The target is a bacterial acyl-CoA dehydrogenase C-terminal domain-containing protein.

Target sequence: MAEAAWDLVLDSTKSGRPITSAYSDIREAPGYRFALADARTAIDTGRFHLLRAADAIDSAAHEGRILEAGERARLRGDTAVATLSFRNAVDLLLDIGGTRSFALSNPLQRVWRDIEVAGRHGLNNVLMNREEYALSLLGMDQAFPDYL

Starting minibinder sequence: SSPESKPIRNALLIRGAQLLRRLLEEEGIEIGLPFAPQLVEIIRNSDGNIDPEELEELIEYFEEKYI

The predicted pose of the binder on its target:
């Protein structure tokens, strides 16, 4: 659906819809063009981090190797960064789509709701996953095991 | 876990990683995003020892949602 949301907003933008201010064609607005490019790269950035996580799991399993604690912490970091990147992409797509994006018939608001929930769910708590990764990088992964 | 479970565990890890890759490359990113943290959590909690039944159930759940 993030790619479907991208396709919807891209197609709407290519149609050249007017915006209410200085532009009769949204394609002529530099701020909207930058937002479109940033949304695409944020989707790609999130996808690349999840692909890196998949590759690490796949490679270790093929080698009969168990991922080490630092490698497992990086996987959690990958999921946190991906969630943040997808959240940013959807925010940008909402900015481009305007208030029409929140209509119940528009799939973009549903994608936004799902992304916002995903980053705050217990197993995918972005703040905690980033903290665990930072502790691993600092060699402090035993310093705050019960902080929460 | 036991030596008998290692090939099953490894096969399931490969299957899970390939499912995640497929979701991310085939416009299933909305399914891949909730799937990835759960896959990673099974690996984290086991400290390298993974319950094959739990992993298989997770993979099957998300395969059904994608199809």
């Amino acid at each position: 659906m993030a790619e479907a949301a991208w396709d919807l907003v891209l197609d709407s933008t290519k149609s050249g819809r007017p915006i209410t201010s200085a532009y009769s064609d949204i394609r002529e607005a530099p701020g909207y063009r930058f937002a479109l490019a940033d949304a695409r790269t944020a989707i790609d950035t999130g996808r690349f981090h999840l692909l890196r996580a998949a590759d690490a799991i796949d490679s270790a399993a093929h080698e009969g190797r168990i991922l080490e604690a630092g490698e497992r912490a990086r996987l959690r970091g990958d999921t946190a960064v991906a969630t943040l990147s997808f959240r940013n992409a959807v925010d940008l797509l909402l900015d481009i789509g305007g208030t029409r994006s929140f209509a119940l018939s528009n799939p973009l608001q549903r994608v936004w709701r799902d992304i916002e929930v995903a980053g705050r769910h217990g197993l995918n708590n972005v703040l905690m996953n980033r903290e665990e990764y930072a502790l691993s990088l600092l060699g402090m992964d035993q310093a705050f095991p019960d902080y929460l | 876990s036991s030596p008998e479970s290692k090939p099953i565990r490894n096969a399931l890890l490969i299957r899970g990683a390939q499912l995640l890759r497929r979701l991310l490359e085939e416009e299933g990113i909305e399914i891949g995003l909730p799937f990835a943290p759960q896959l990673v959590e099974i690996i984290r909690n086991s400290d390298g020892n993974i319950d094959p039944e739990e992993l298989e159930e997770l993979i099957e759940y998300f395969e059904e949602k994608y199809i």

All structures and binding effects here are predictions, and experiments might show something different.

## Round 1: E30L

E30L, in the binder's second helix, leaves predicted binding essentially unchanged. Glutamate hydrogen-bonds to the backbone of target M1 and A2, whereas leucine gives up those bonds and reaches target V111 and I115. The polar loss and nonpolar gain may cancel. The starting design remains the parent, the best design so far.

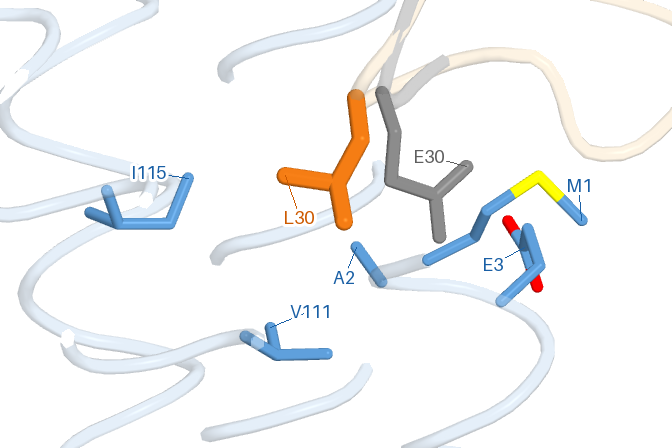
E30L near target M1, A2, V111 and I115, with the old side chain gray, the new one orange and target residues blue. In every panel, a dashed line is a polar contact in that particular model; the description keeps to bonds found in a majority of the models.

## Round 2: L39Y and I43F

Together, L39Y and I43F sharply reduce predicted binding. In the parent, both second-helix residues rest against target I57, and I43 also meets target R72. The variant cannot be placed reliably, perhaps because one or both aromatic rings are too bulky.

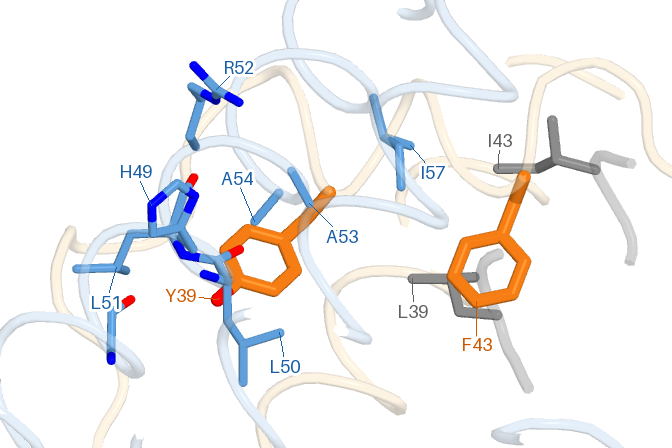
L39Y and I43F laid onto the parent's pose, near target L50, A54 and I57.

## Round 3: N10D and P37E

Predicted binding improves with N10D and P37E. Position 10, in the first helix, touches target A61 either way. In the second helix, position 37 trades proline's contact with target N124 for contact with T79 and a hydrogen bond to T83. That bond may help, though neither replacement is tested alone. Both carry forward.

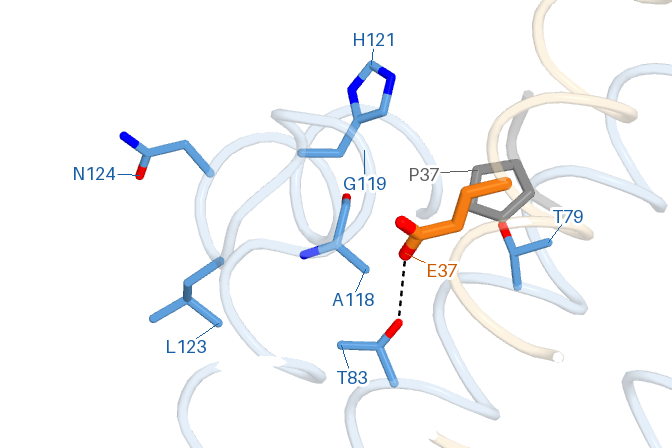
P37E with target T79, T83 and N124.

## Round 4: E30H and V40D

The pair E30H and V40D reduces predicted binding and is dropped. Histidine keeps the hydrogen bond to target M1 and removes a negative charge near target D114. Further along the second helix, aspartate retains valine's contacts with target L75 and R76 but loses T79. Placing a charge beside leucine may be costly, but the two effects cannot be separated.

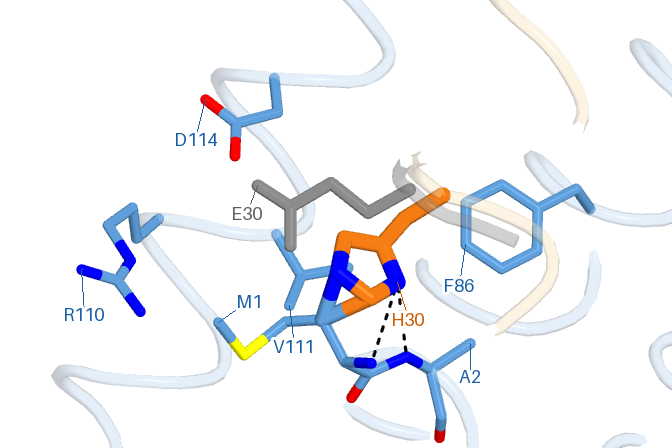
E30H near target M1, F86 and D114.

## Round 5: R44F

With R44F, predicted binding is greatly reduced. This second-helix arginine lies against target R76, despite their like charges, and forms a salt bridge with target E132. Phenylalanine cannot make that bridge, which may matter in this parent, and the variant has no dependable bound arrangement.

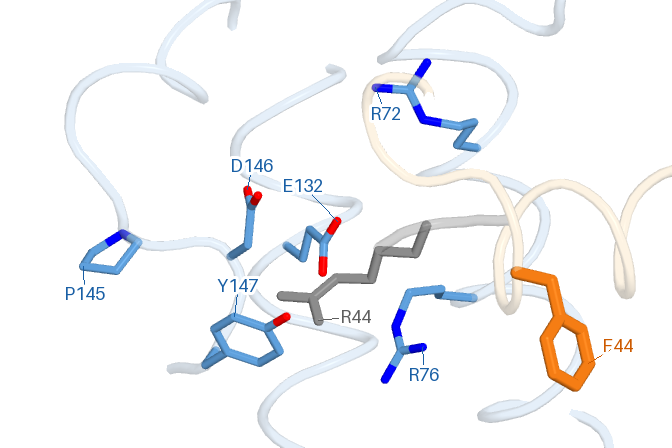
R44F superimposed on the parent's pose, beside target R72, R76 and E132.

## Round 6: P34E

P34E improves predicted binding and joins the parent. Neither residue contacts the target consistently, but nearby binder L33 gains target A118, and binder E37 hydrogen-bonds to the backbone of target G119. Proline restricts the backbone, so its removal may let the second helix settle more favorably.

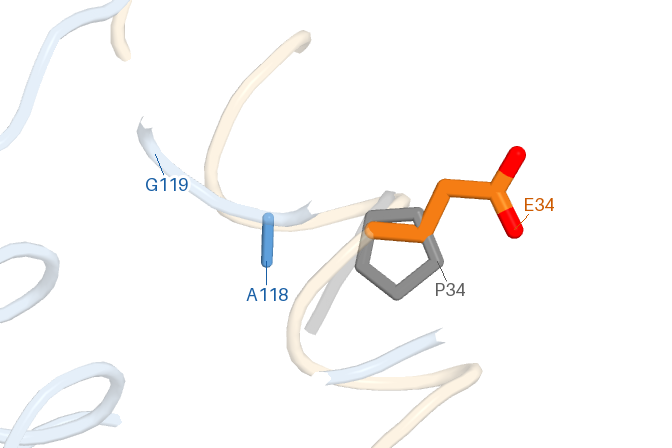
P34E with target A118 and G119.

## Round 7: E37I

After E37I, predicted binding is about the same. Isoleucine loses the hydrogen bond to target G119, keeps contact with N124 and adds A118 and L123. The exchange appears even, and the parent keeps glutamate.

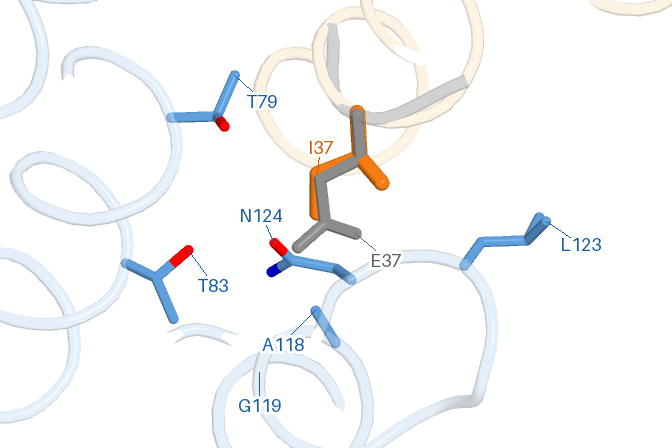
E37I among target A118, G119, L123 and N124.

## Round 8: E37I and R44F

Combining E37I with R44F reduces predicted binding severely. The pair removes the groups that bond to target G119 and E132, and no reliable complex emerges. Since E37I alone is neutral, R44F is the likelier cause.

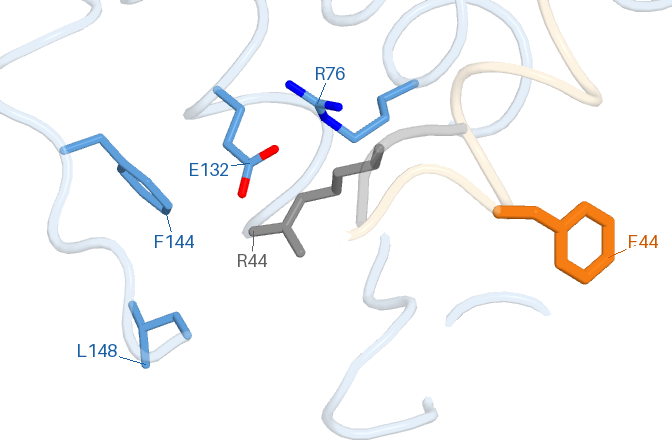
R44F overlaid on the parent's pose, near target R76, E132 and L148.

## Round 9: E27R

E27R, in a binder loop, makes no appreciable difference to predicted binding and is not kept. Both residues hydrogen-bond to target M1 backbone to backbone, which may explain why reversing the side chain's charge matters so little.

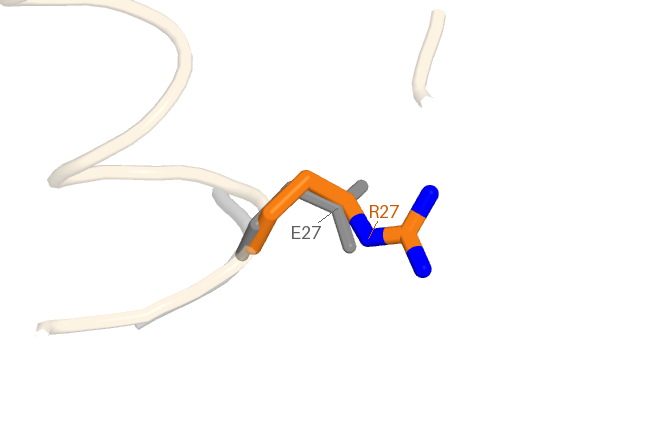
E27R, with no target residue close enough to be drawn.

## Round 10: R44F

On the current parent, R44F alone greatly reduces predicted binding. Arginine's salt bridge to target E132 is again removed, and the binder's placement becomes uncertain. The loss in round 8 therefore does not require E37I.

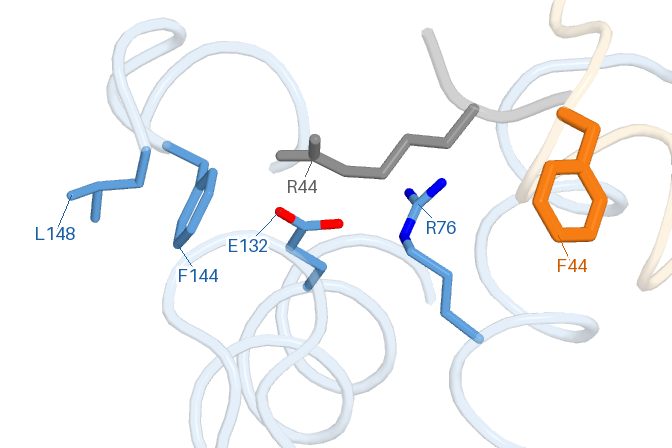
R44F placed on the parent's pose, with target R76, E132, F144 and L148.

## Round 11: L24V and L33Q

Predicted binding is reduced by L24V with L33Q. In the first helix, valine preserves leucine's contacts with target L50 and L51. Glutamine at 33 keeps target F86 and hydrogen-bonds to T83, but loses L50 and A118. A polar group may suit this largely nonpolar patch poorly, although valine could share the blame.

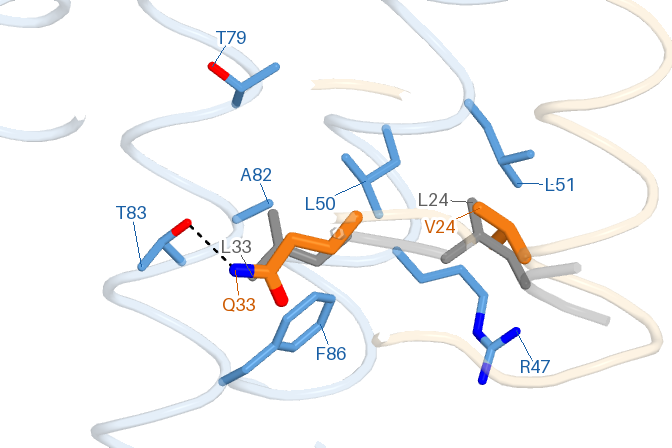
L24V and L33Q near target L50, L51, T83 and F86.

## Round 12: R21L

R21L brings a large reduction in predicted binding. From the first helix, arginine forms salt bridges with target D55 and D58 while leaning on L51 and A54. Leucine offers those acids no positive partner, a plausible reason that the variant finds no convincing position.

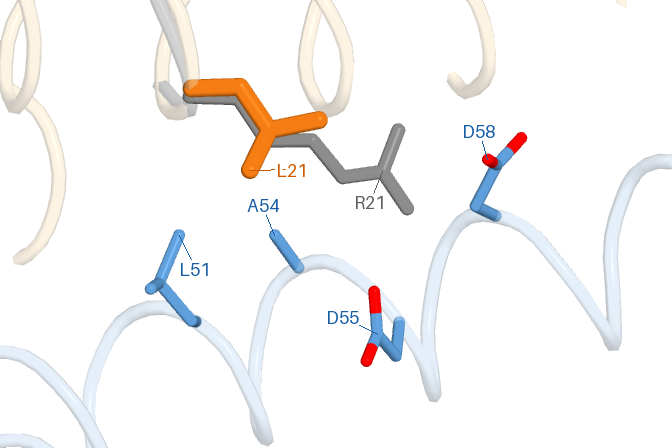
R21L laid onto the parent's pose, facing target L51, A54, D55 and D58.

## Round 13: A17M

The replacement A17M reduces predicted binding. Methionine touches target A54, I57 and D58 just as alanine does, but binder R9, L20 and R21 lose contact with target I66, A54 and L51, respectively. The longer side chain may keep the first helix from lying close.

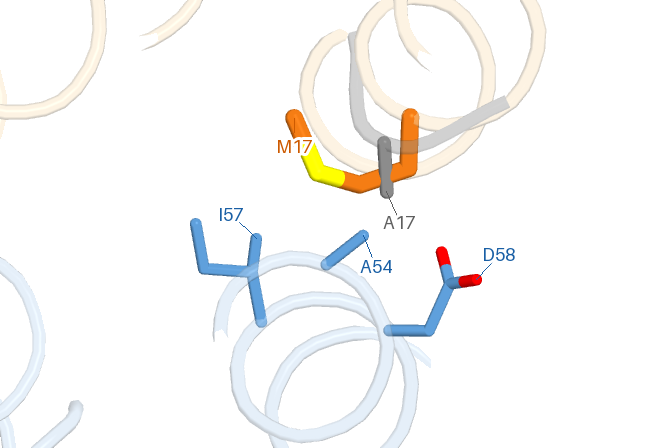
A17M against target A54, I57 and D58.

## Round 14: D10Y and L39K

With D10Y and L39K, predicted binding is strongly reduced. Position 10 moves from target A61 to H62, and lysine abandons leucine's contact with target I57 for A54 and a salt bridge to D58. The binder shifts, and its L13 loses target I57 and A61. The new bridge seems not to repay the lost nonpolar contact, whichever replacement drives the shift.

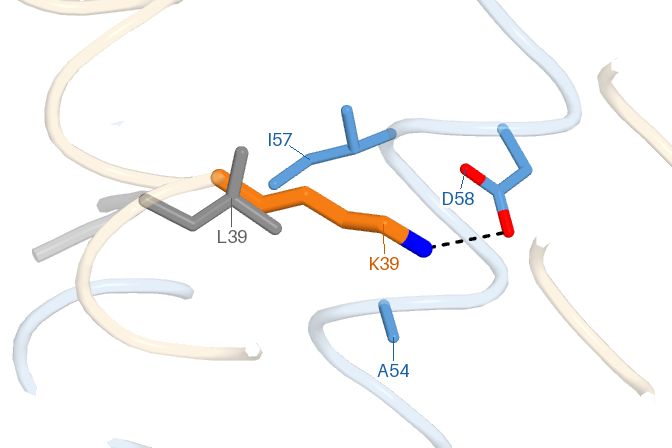
L39K beside target A54, I57 and D58.

## Round 15: I14K

I14K leaves predicted binding much as it was, so the parent stands. This first-helix isoleucine sits against target A61 and H62, while lysine only grazes them and D58. The looser contacts do not explain the neutral result.

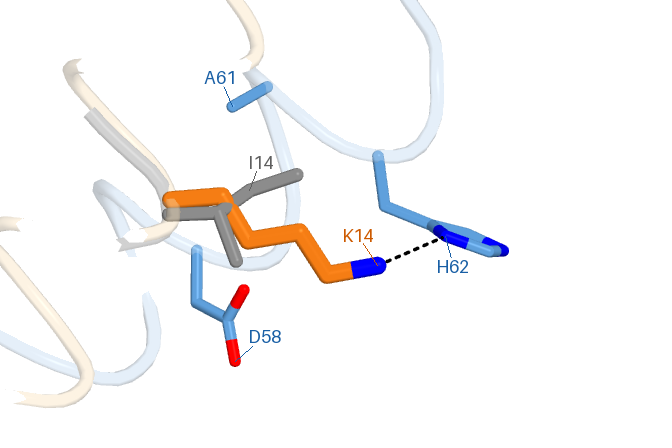
I14K near target D58, A61 and H62.

## Round 16: A17K and L20G

Introducing A17K and L20G reduces predicted binding drastically. Both parent residues touch target A54 from the first helix, and the variant yields no trustworthy complex. Lysine may crowd the site, as methionine seems to, while glycine removes a nonpolar side chain and can destabilize a helix.

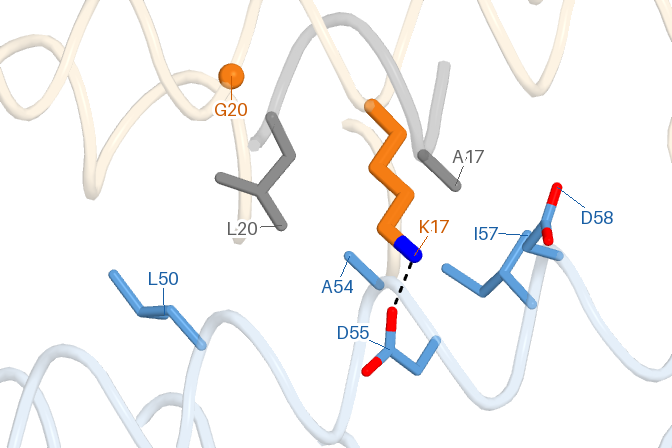
A17K and L20G overlaid on the parent's pose, near target A54, I57 and D58.

## Round 17: G32A and E37I

G32A and E37I together improve predicted binding, and both are kept. Position 32 only brushes target L50 before and after, while isoleucine exchanges target G119 and N124 for A118. Binder L24, E30 and A36 gain contact with target R47, V111 and L50, respectively. E37I alone is neutral on the same parent, so G32A appears to matter, by itself or through the pairing. Alanine may steady the second helix better than flexible glycine.

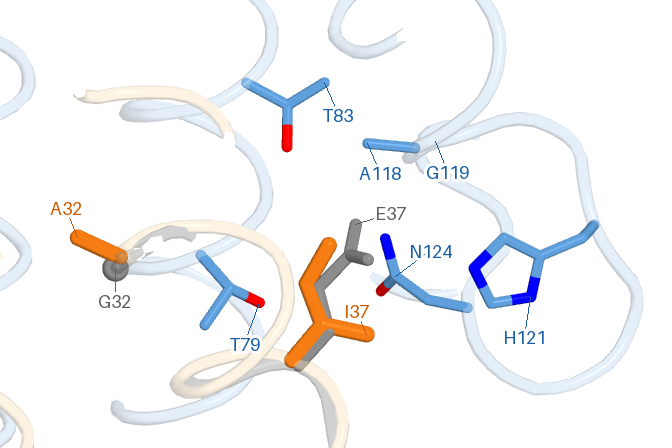
G32A and E37I with target T83, A118, G119 and N124.

## Round 18: E27R and R44F

Predicted binding is roughly unchanged by E27R with R44F, and neither is adopted. Position 27 still only skims target A2. Phenylalanine loses arginine's salt bridge to target E132 and hydrogen bond to L148, but lies against R72, A73, R76 and E132. The improved parent may tolerate a loss that earlier ones cannot, though E27R could also contribute.

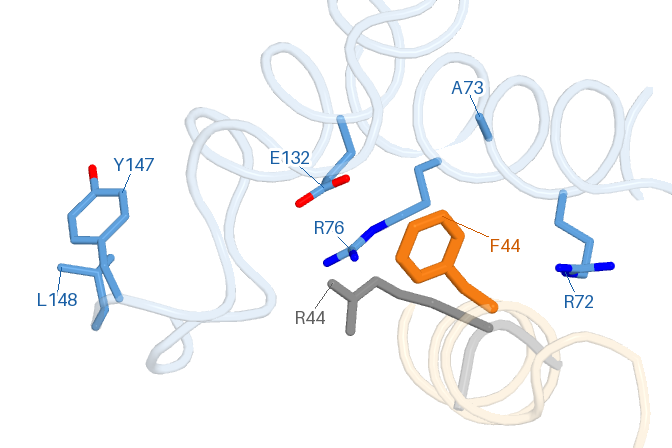
R44F among target R72, A73, R76 and E132.

## What the target wants

The best design comes from round 17. It differs from the start by N10D, G32A, P34E and P37I, and its predicted binding is greatly improved, with a confidently modelled interface.

Final sequence: SSPESKPIRDALLIRGAQLLRRLLEEEGIEIALEFAIQLVEIIRNSDGNIDPEELEELIEYFEEKYI

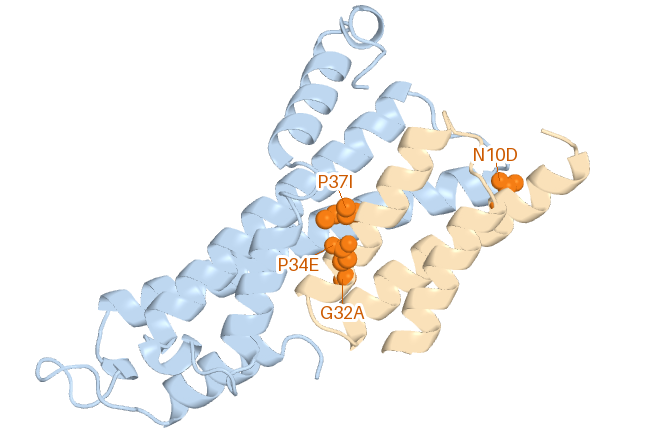
The final complex, with the target pale blue, the binder pale orange and side chains that differ from the start as orange spheres.

In the binder's first helix, the predictions favor a small residue at 17 against target A54, I57 and D58, and arginine at 21 opposite target D55 and D58. Binder L13, L20 and L24 supply the surrounding nonpolar contact.

In the second helix, they favor aliphatic side chains: L33 by target L50 and F86, L39 and I43 by target I57, and V40 by target L75, although this evidence comes from paired replacements. Arginine at 44, bridging to target E132, is the safer choice, since phenylalanine is tolerated only in the last parent alongside E27R. Helix-friendly residues at 32 and 34 appear useful despite little direct contact, while positions 14, 27, 30 and 37 accept quite different side chains.

The predictions argue against bulk at 17 and a nonpolar residue at 21 and, less certainly, against polar or aromatic replacements in the second helix's aliphatic core.